# Nanobody changes against a CheY-like response regulator

The target is a CheY-like two-component response regulator from Rhodospirillales.

Target sequence: MDKQTIDYSRYRILVVEDQPFVRRTIVQILGQIGFRDIAEADNGESAMFECIRVNPDLIVCDIDMKPVTGLQFLAHLRASTEAANPRAPVVFLTNHTESEIVKQAMALGVNGFVVKPPSFAALKERMDRLLGGR

Starting nanobody, numbered sequentially along the chain: QVQLQESGGGLVQAGGSLRLSCAASGRTSGINEMGWYRQAPGKERELVATITRRGSTNYADSVRGRFTIARDNAKNTVYLQMNSLNPEDTAVYYCNALVLGEDGRDRDNYWGQGTQVTVSS

A model of the two together, with the target as the first chain:
């Protein structure tokens, strides 16, 4: 099986997670994958600000921060006229794979889900699928 | 990465028909399900129809009996035959492909750029 070599250091990733320890763990995993340009936000409002400020190539966002906070962020991003890339790929971290929340995320055009707790393998697979062929 | 290319949209009078196509390319071997969503102005995307690799279909109530989804696995292409169109069907139609992670828990969703369908009265 051919595996493409991805230069993760070319890409800017935004991590959105309100719990500092969990956010640090996700950032560490992404660094182990090979990302070097990693921005962070601790809520949906600061995440939207960071999208405008740094224009990330992709976003990993905890959907479970508060019931609608991750979804509110995605809705704002997709409707934004200020963000340079309002269609930036978004992967939600979630405790559930079936729910009304998943249906709402699909209605907003989400690009993927990782079931918590995220592992190196799960995050790498999602990142590779989003970045592969680029 | 999977790339999706929609075609077949356009302007049609009420009562008319259109056939949409969506061709998948790239790393298509993992695609478990393909389908169509639509988004009217000022609304969120809504599911229209899906089809699994094995041919199982699911339709939104609003299109059941009027729309038919079909899949050509050899071409990695899905089709949406839309009959008896009415102005409420006016929307951008997005192709979607679902790829499941290795353990069946994680998900990747790929979206096309969308194709406009406009139904005039």
């Amino acid at each position: 099986m051919d595996k493409q070599t991805i230069d993760y250091s070319r890409y800017r990733i935004l991590v959105v997670e309100d719990q500092p320890f969990v956010r640090r763990t996700i950032v560490q995993i992404l660094g182990q994958i090979g990302f070097r340009d990693i921005a962070e936000a601790d809520n949906g409002e600061s995440a939207m600000f960071e999208c405008i400020r740094v224009n990330p190539d992709l976003i990993v966002c905890d959907i479970d921060m508060k019931p609608v906070t991750g979804l509110q962020f995605l809705a704002h991003l997709r409707a934004s006229t200020e963000a340079a890339n309002p269609r930036a790929p978004v992967v939600f971290l979630t405790n559930h794979t079936e729910s009304e929340i998943v249906k709402q995320a699909m209605a907003l055009g989400v690009n993927g889900f990782v079931v918590k707790p995220p592992s190196f393998a799960a995050l790498k697979e999602r990142m590779d699928r989003l970045l592969g062929g680029r | 990465q999977v790339q999706l290319q929609e075609s077949g949209g356009g302007l049609v009078q009420a009562g008319g028909s259109l056939r949409l196509s969506c061709a998948a390319s790239g790393r298509t071997s993992g695609i478990n399900e393909m389908g169509w969503y639509r988004q009217a102005p000022g609304k969120e995307r809504e599911l229209v129809a899906t089809i699994t690799r094995r041919g199982s279909t699911n339709y939104a109530d609003s299109v059941r009996g009027r729309f038919t989804i079909a899949r050509d696995n050899a071409k990695n292409t899905v089709y949406l035959q839309m009959n008896s169109l009415n102005p409420e069907d006016t929307a951008v139609y997005y192709c979607n492909a679902l790829v499941l992670g290795e353990d069946g828990r994680d998900r990747d969703n790929y979206w096309g750029q969308g194709t406009q369908v406009t139904v005039s009265s």

All structures and effects described here are model predictions, with no binding measurements behind them.

## E102L, R107Y and D108E

With these CDR3 changes, the mutant is far less likely to bind, by the model, and has no reliable pose. In the parent sequence, E102 only grazes target E125, while R107 hydrogen-bonds to the backbones of target T97 and F113. D108 forms salt bridges with R126 and R129 on a target helix. Glutamate keeps that charge but may reach too far, though any of the changes could be responsible.

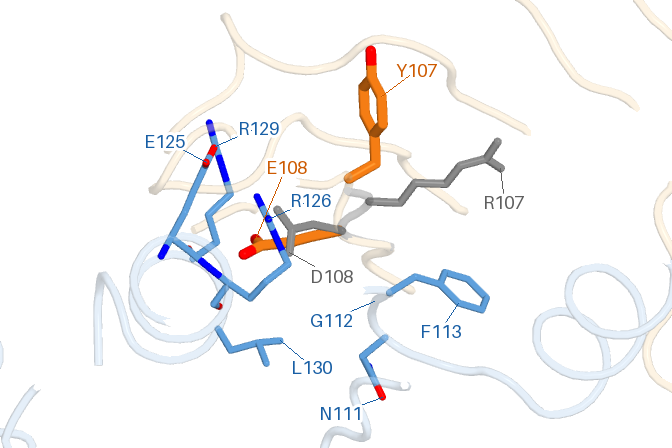
R107Y and D108E overlaid on the parent pose near target F113, R126 and R129, with old side chains gray, new ones orange and target residues blue. These views use one predicted model apiece and draw its polar contacts as dashes; the description keeps to bonds found in a majority of the models.

## G101S, E102G and N109V

Predicted binding is essentially unchanged, so the parent sequence stays. Binder positions 101 and 102 give up their faint touches on the target helix. V109 keeps asparagine's backbone hydrogen bond to target N111 and extends its packing to V110 and F113, but framework R45 loses hold of target A107. Gains and losses may simply cancel.

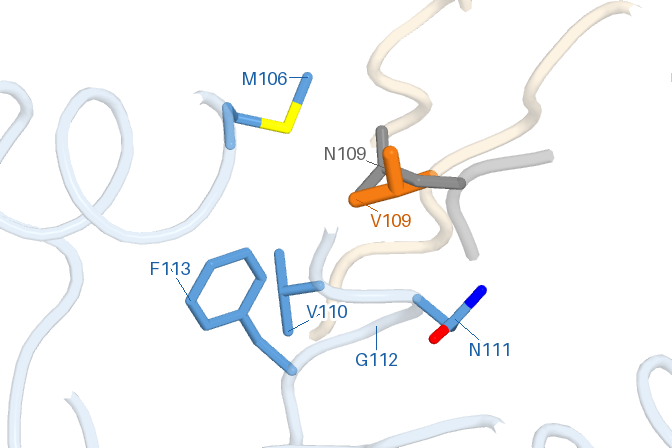
N109V beside target M106, V110, N111 and F113.

## G30S and N109F

The modelled interface deteriorates. Binder residue 30, in CDR1, makes no lasting contact before or after. F109 reaches target V110 and F113, but the pose shifts and its backbone bond to target N111 goes. Framework Y37 also moves from target M106 to A107. The shift may cost more than the ring gains.

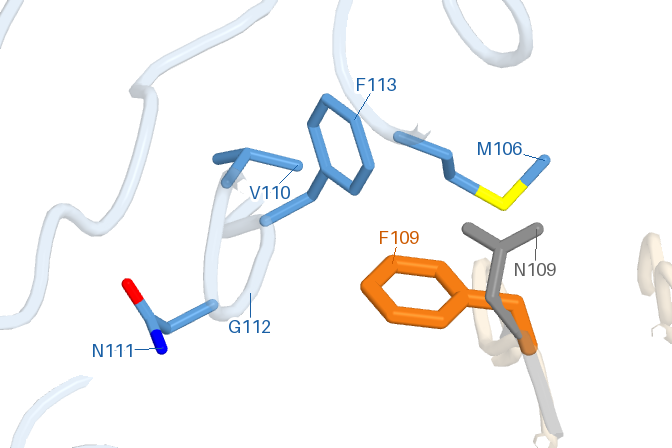
N109F near target M106, N111 and F113, with the old binder overlaid on the new pose.

## R27L, R105K and D106V

This mutant is predicted to bind much more weakly, and the model cannot place it confidently. R27 in CDR1 has no stable contact to lose, and R105 rests against target V115. D106 both hydrogen-bonds to the V115 backbone and pairs with target R126. Valine cannot make that salt bridge, which makes D106V the likeliest suspect.

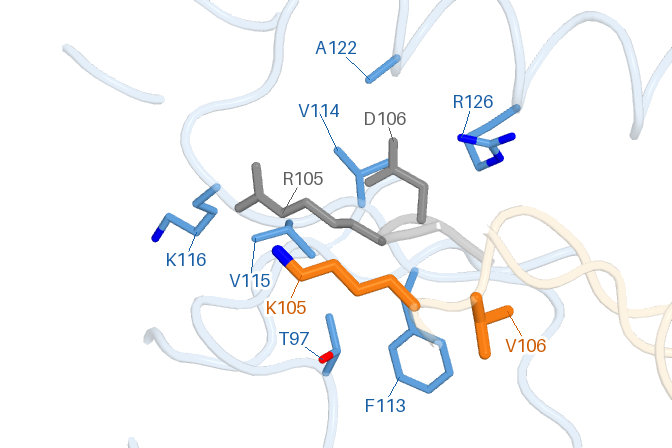
D106V and R105K overlaid on the parent pose near target V115 and R126.

## V99F and N109F

By the model, binding becomes far less likely, with no dependable pose. In the parent sequence, V99 lies against target R129 and N109 against target M106 and N111. Since F109 still allowed docking alongside G30S, I suspect that a second ring at 99 crowds the interface.

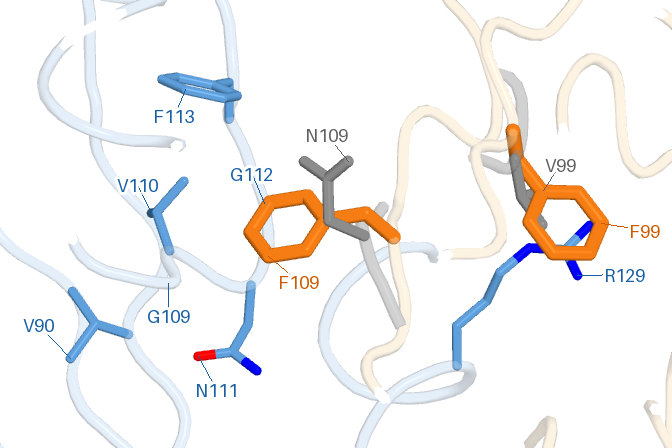
N109F and V99F overlaid on the parent pose near target N111, F113 and R129.

## R27Q, D108E and N109L

The modelled interface deteriorates sharply, leaving no trustworthy pose. R27 sits clear of the target, and leucine could in principle supply N109's backbone bond to target N111. The change shared with the first mutant is D108E, hinting that target R126 and R129 need a carboxylate at aspartate's shorter reach.

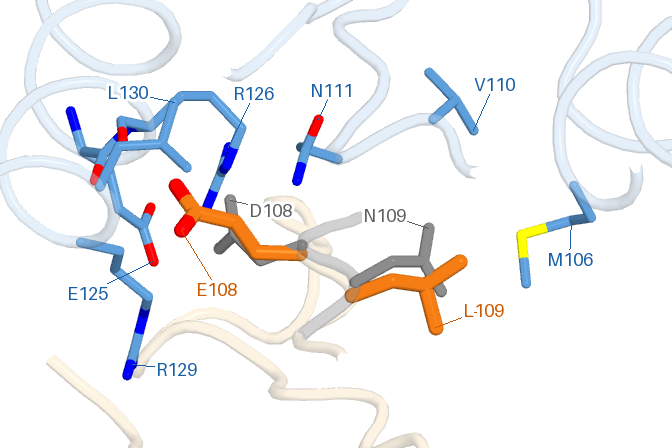
N109L and D108E overlaid on the parent pose near target M106, N111, R126 and R129.

## L98M and N109F

This pair is predicted to bind more tightly and becomes the parent sequence. F109 keeps the backbone bond to target N111 and spreads across target M106, V110, N111, G112 and F113, a largely nonpolar patch where a loop runs into a strand. Neither leucine nor methionine at binder position 98 holds a target contact. Because N109F fared worse with other partners, M98 may help the loop seat the ring, but neither change is tested alone.

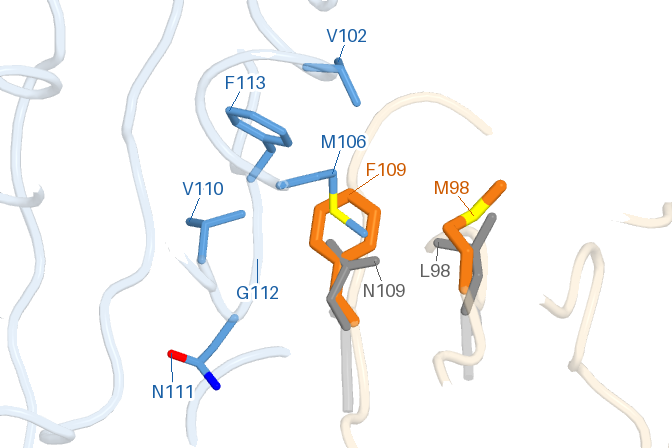
N109F and L98M with target M106, V110, N111, G112 and F113.

## D108P, F109L and Y110R

Predicted binding weakens greatly, and no pose is convincing. Proline removes the charge that D108 offers target R126 and R129 and constrains the backbone, while leucine offers less surface than F109. Y110 only brushes target R129, so arginine there could add repulsion.

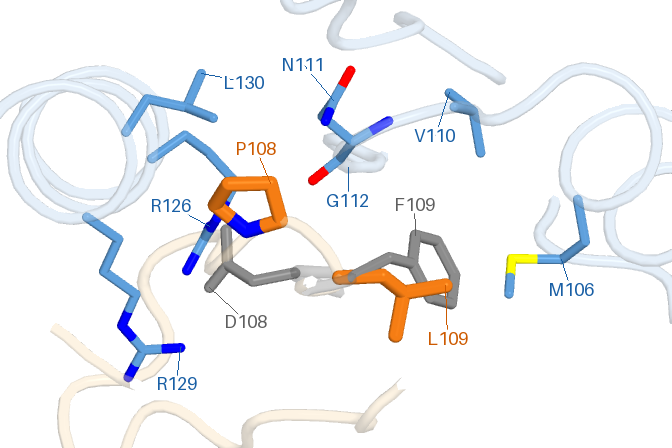
F109L and D108P overlaid on the parent pose near target M106, V110, R126 and R129.

## R105L, D108A and F109N

The mutant is much less likely to bind, by the model, which finds no settled pose. Alanine cannot replace D108's salt bridges, asparagine gives up the ring's broad packing, and R105's contact with target V115 may suffer too. The starting design docked with N109, so that reversion seems an insufficient explanation.

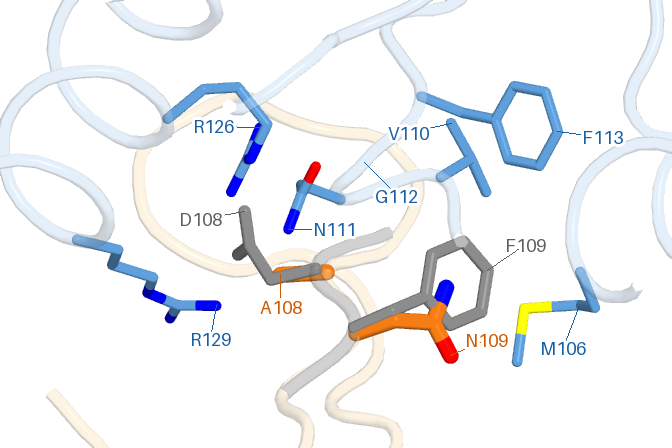
F109N and D108A overlaid on the parent pose near target M106, F113, R126 and R129.

## V99A, D106Y and D108I

Here the modelled interface deteriorates severely, with no credible pose. V99 now only skims target R129, so shortening it probably matters less than losing both aspartates. Tyrosine and isoleucine leave target R126 and R129 without their acidic partners.

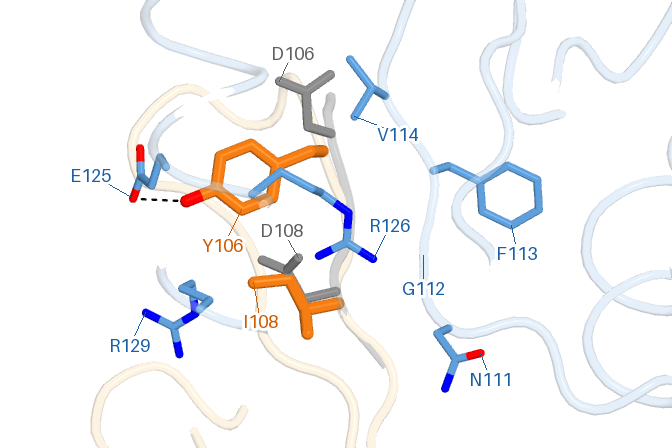
D106Y and D108I near target V114, R126 and R129.

## R107F and F109N

Binding is predicted to be far weaker, and the placement is uncertain. In the parent sequence, R107 and F109 bond through their backbones to target F113 and N111. The new residues could do the same, and both aspartates remain, so the contacts explain this poorly. Arginine may help shape the loop, with lost ring packing adding to the cost.

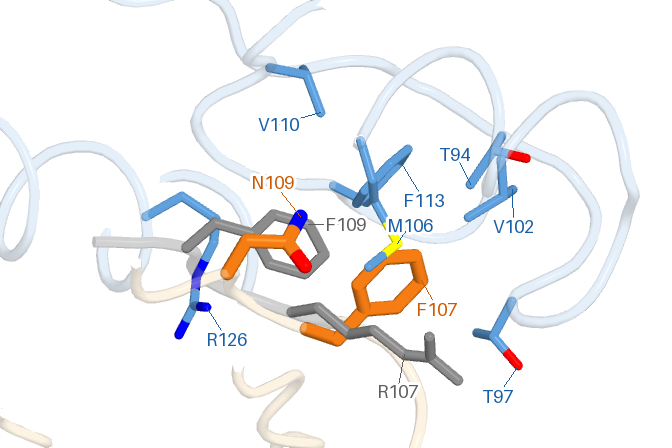
F109N and R107F near target T97, M106, V110 and F113.

## D106L, R107L and Y110K

The model makes binding much less likely and gives no reliable pose. D106 normally contacts target V114, V115 and R126, and leucine cannot reproduce its salt bridge to the arginine. R107L alters the residue paired with target F113, while Y110K brings positive charge near target R129. Any of these could contribute.

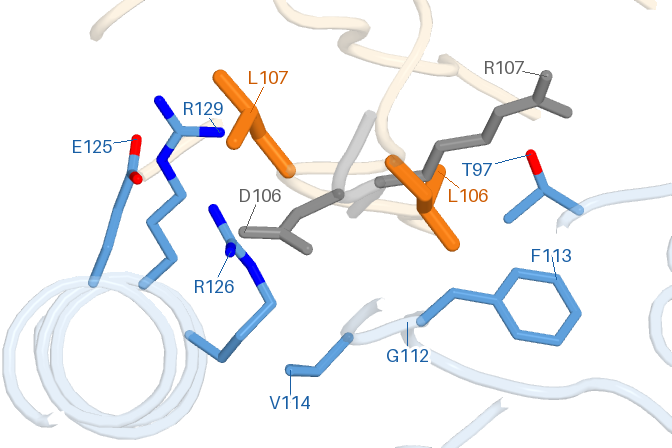
D106L and R107L overlaid on the parent pose near target F113, V114 and R126.

## G30S, E102G and D103N

The modelled interface improves, and this mutant is carried forward as the parent sequence. E102 had been pressing against target E125, acid against acid. Glycine removes that pairing and makes a backbone hydrogen bond to E125 instead. Binder residues 30 and 103 stay free of lasting contacts. Relief of repulsion is plausible, but E102G gave no net gain in an earlier mutant, where E102 had only grazed E125, so context probably matters.

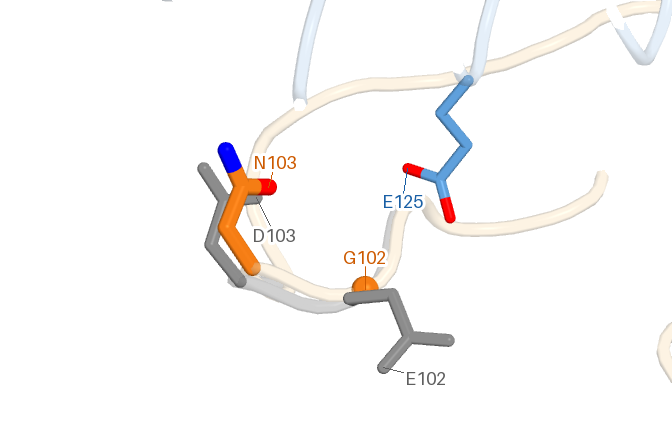
E102G and D103N near target E125.

## G101T, R107P and D108L

This mutant is predicted to bind far more weakly, although it still docks. T101 gains a hydrogen bond to target R126, and P107 touches target F113 but, lacking an amide hydrogen, loses the backbone bond. L108 lies against target R126, R129 and L130 without salt bridges. The backbone bonds from binder L100 and G102 to the helix also vanish. Extra packing apparently cannot replace these polar links.

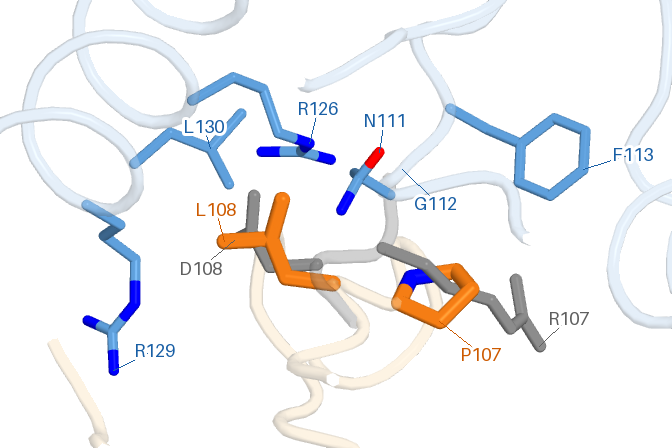
D108L and R107P near target F113, R126, R129 and L130.

## G101Q and F109I

By the model, this pair is less likely to bind. I109 keeps the bond to target N111 and adds one to R129, but no longer covers G112. Q101 just brushes target R126, and binder L100 and G102 lose their backbone bonds to target R129 and E125. Glycine at 101 may permit the turn that presents those groups.

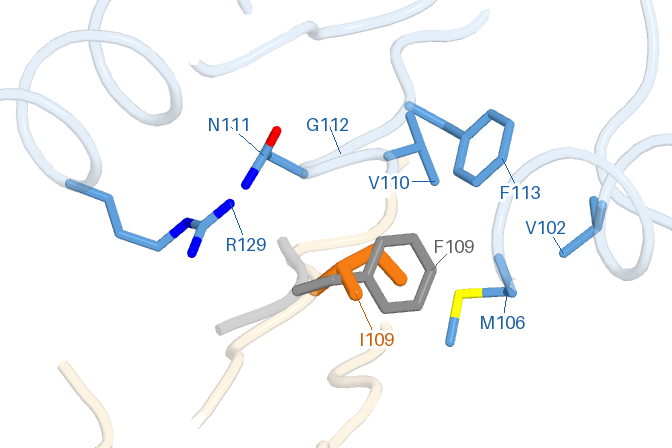
F109I beside target M106, N111, G112, F113 and R129.

## V99E, L100G and Y110F

Predicted binding weakens, and the parent sequence is kept. E99 gains a salt bridge to target R129 and F110 settles against the same arginine, but G100 loses the backbone bond that L100 made to it. Glycine may loosen the loop enough to outweigh the new charge pair.

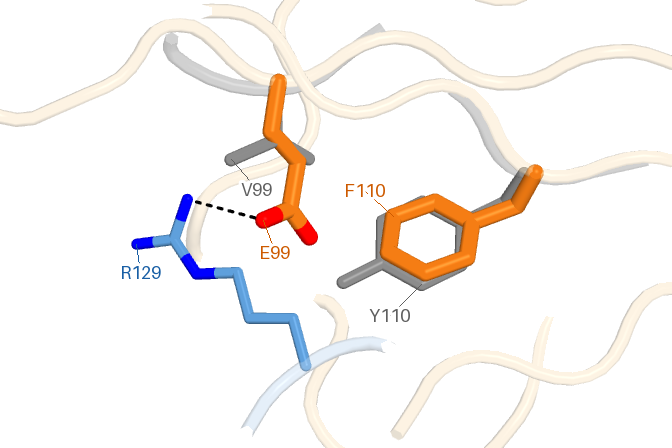
V99E and Y110F beside target R129.

## What the predictions favor

The best design carries G30S, L98M, E102G, D103N and N109F. It has a confidently modelled interface and is predicted to bind much more tightly than the starting nanobody.

Final sequence: QVQLQESGGGLVQAGGSLRLSCAASGRTSSINEMGWYRQAPGKERELVATITRRGSTNYADSVRGRFTIARDNAKNTVYLQMNSLNPEDTAVYYCNAMVLGGNGRDRDFYWGQGTQVTVSS

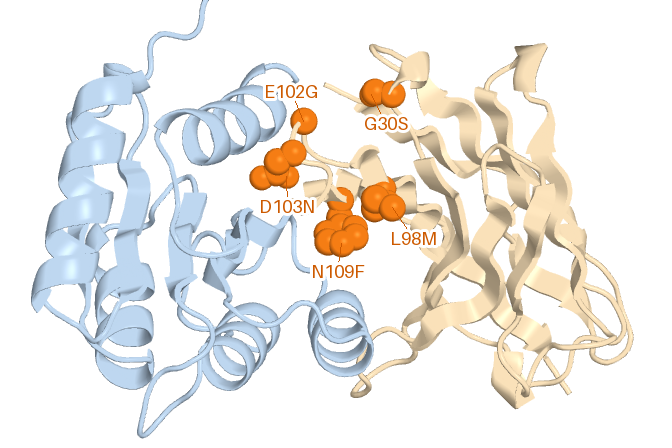
The final complex, with the target pale blue, the binder pale orange and side chains that differ from the start as orange spheres.

The predictions favor a CDR3 that runs along the target's strand, with binder R107 and F109 bonding to the backbones of target F113 and N111. Position 109 suits an aromatic ring spanning the patch from target M106 to F113, at least alongside M98. Framework Y37 and W111 also cover target M106, and R45 holds target A107.

On the target's helix, R126 and R129 call for short acidic partners, binder D106 and D108. Next to target E125, the model prefers a small, uncharged residue at binder position 102, with L100 and G101 retained so that the loop backbone can meet the helix.

Avoid replacing D106, R107 or D108, even with glutamate at 108. Every mutant that does so is predicted to bind far more weakly, although each also carries other changes. Be wary, too, of side-chain contacts gained at the expense of backbone hydrogen bonds.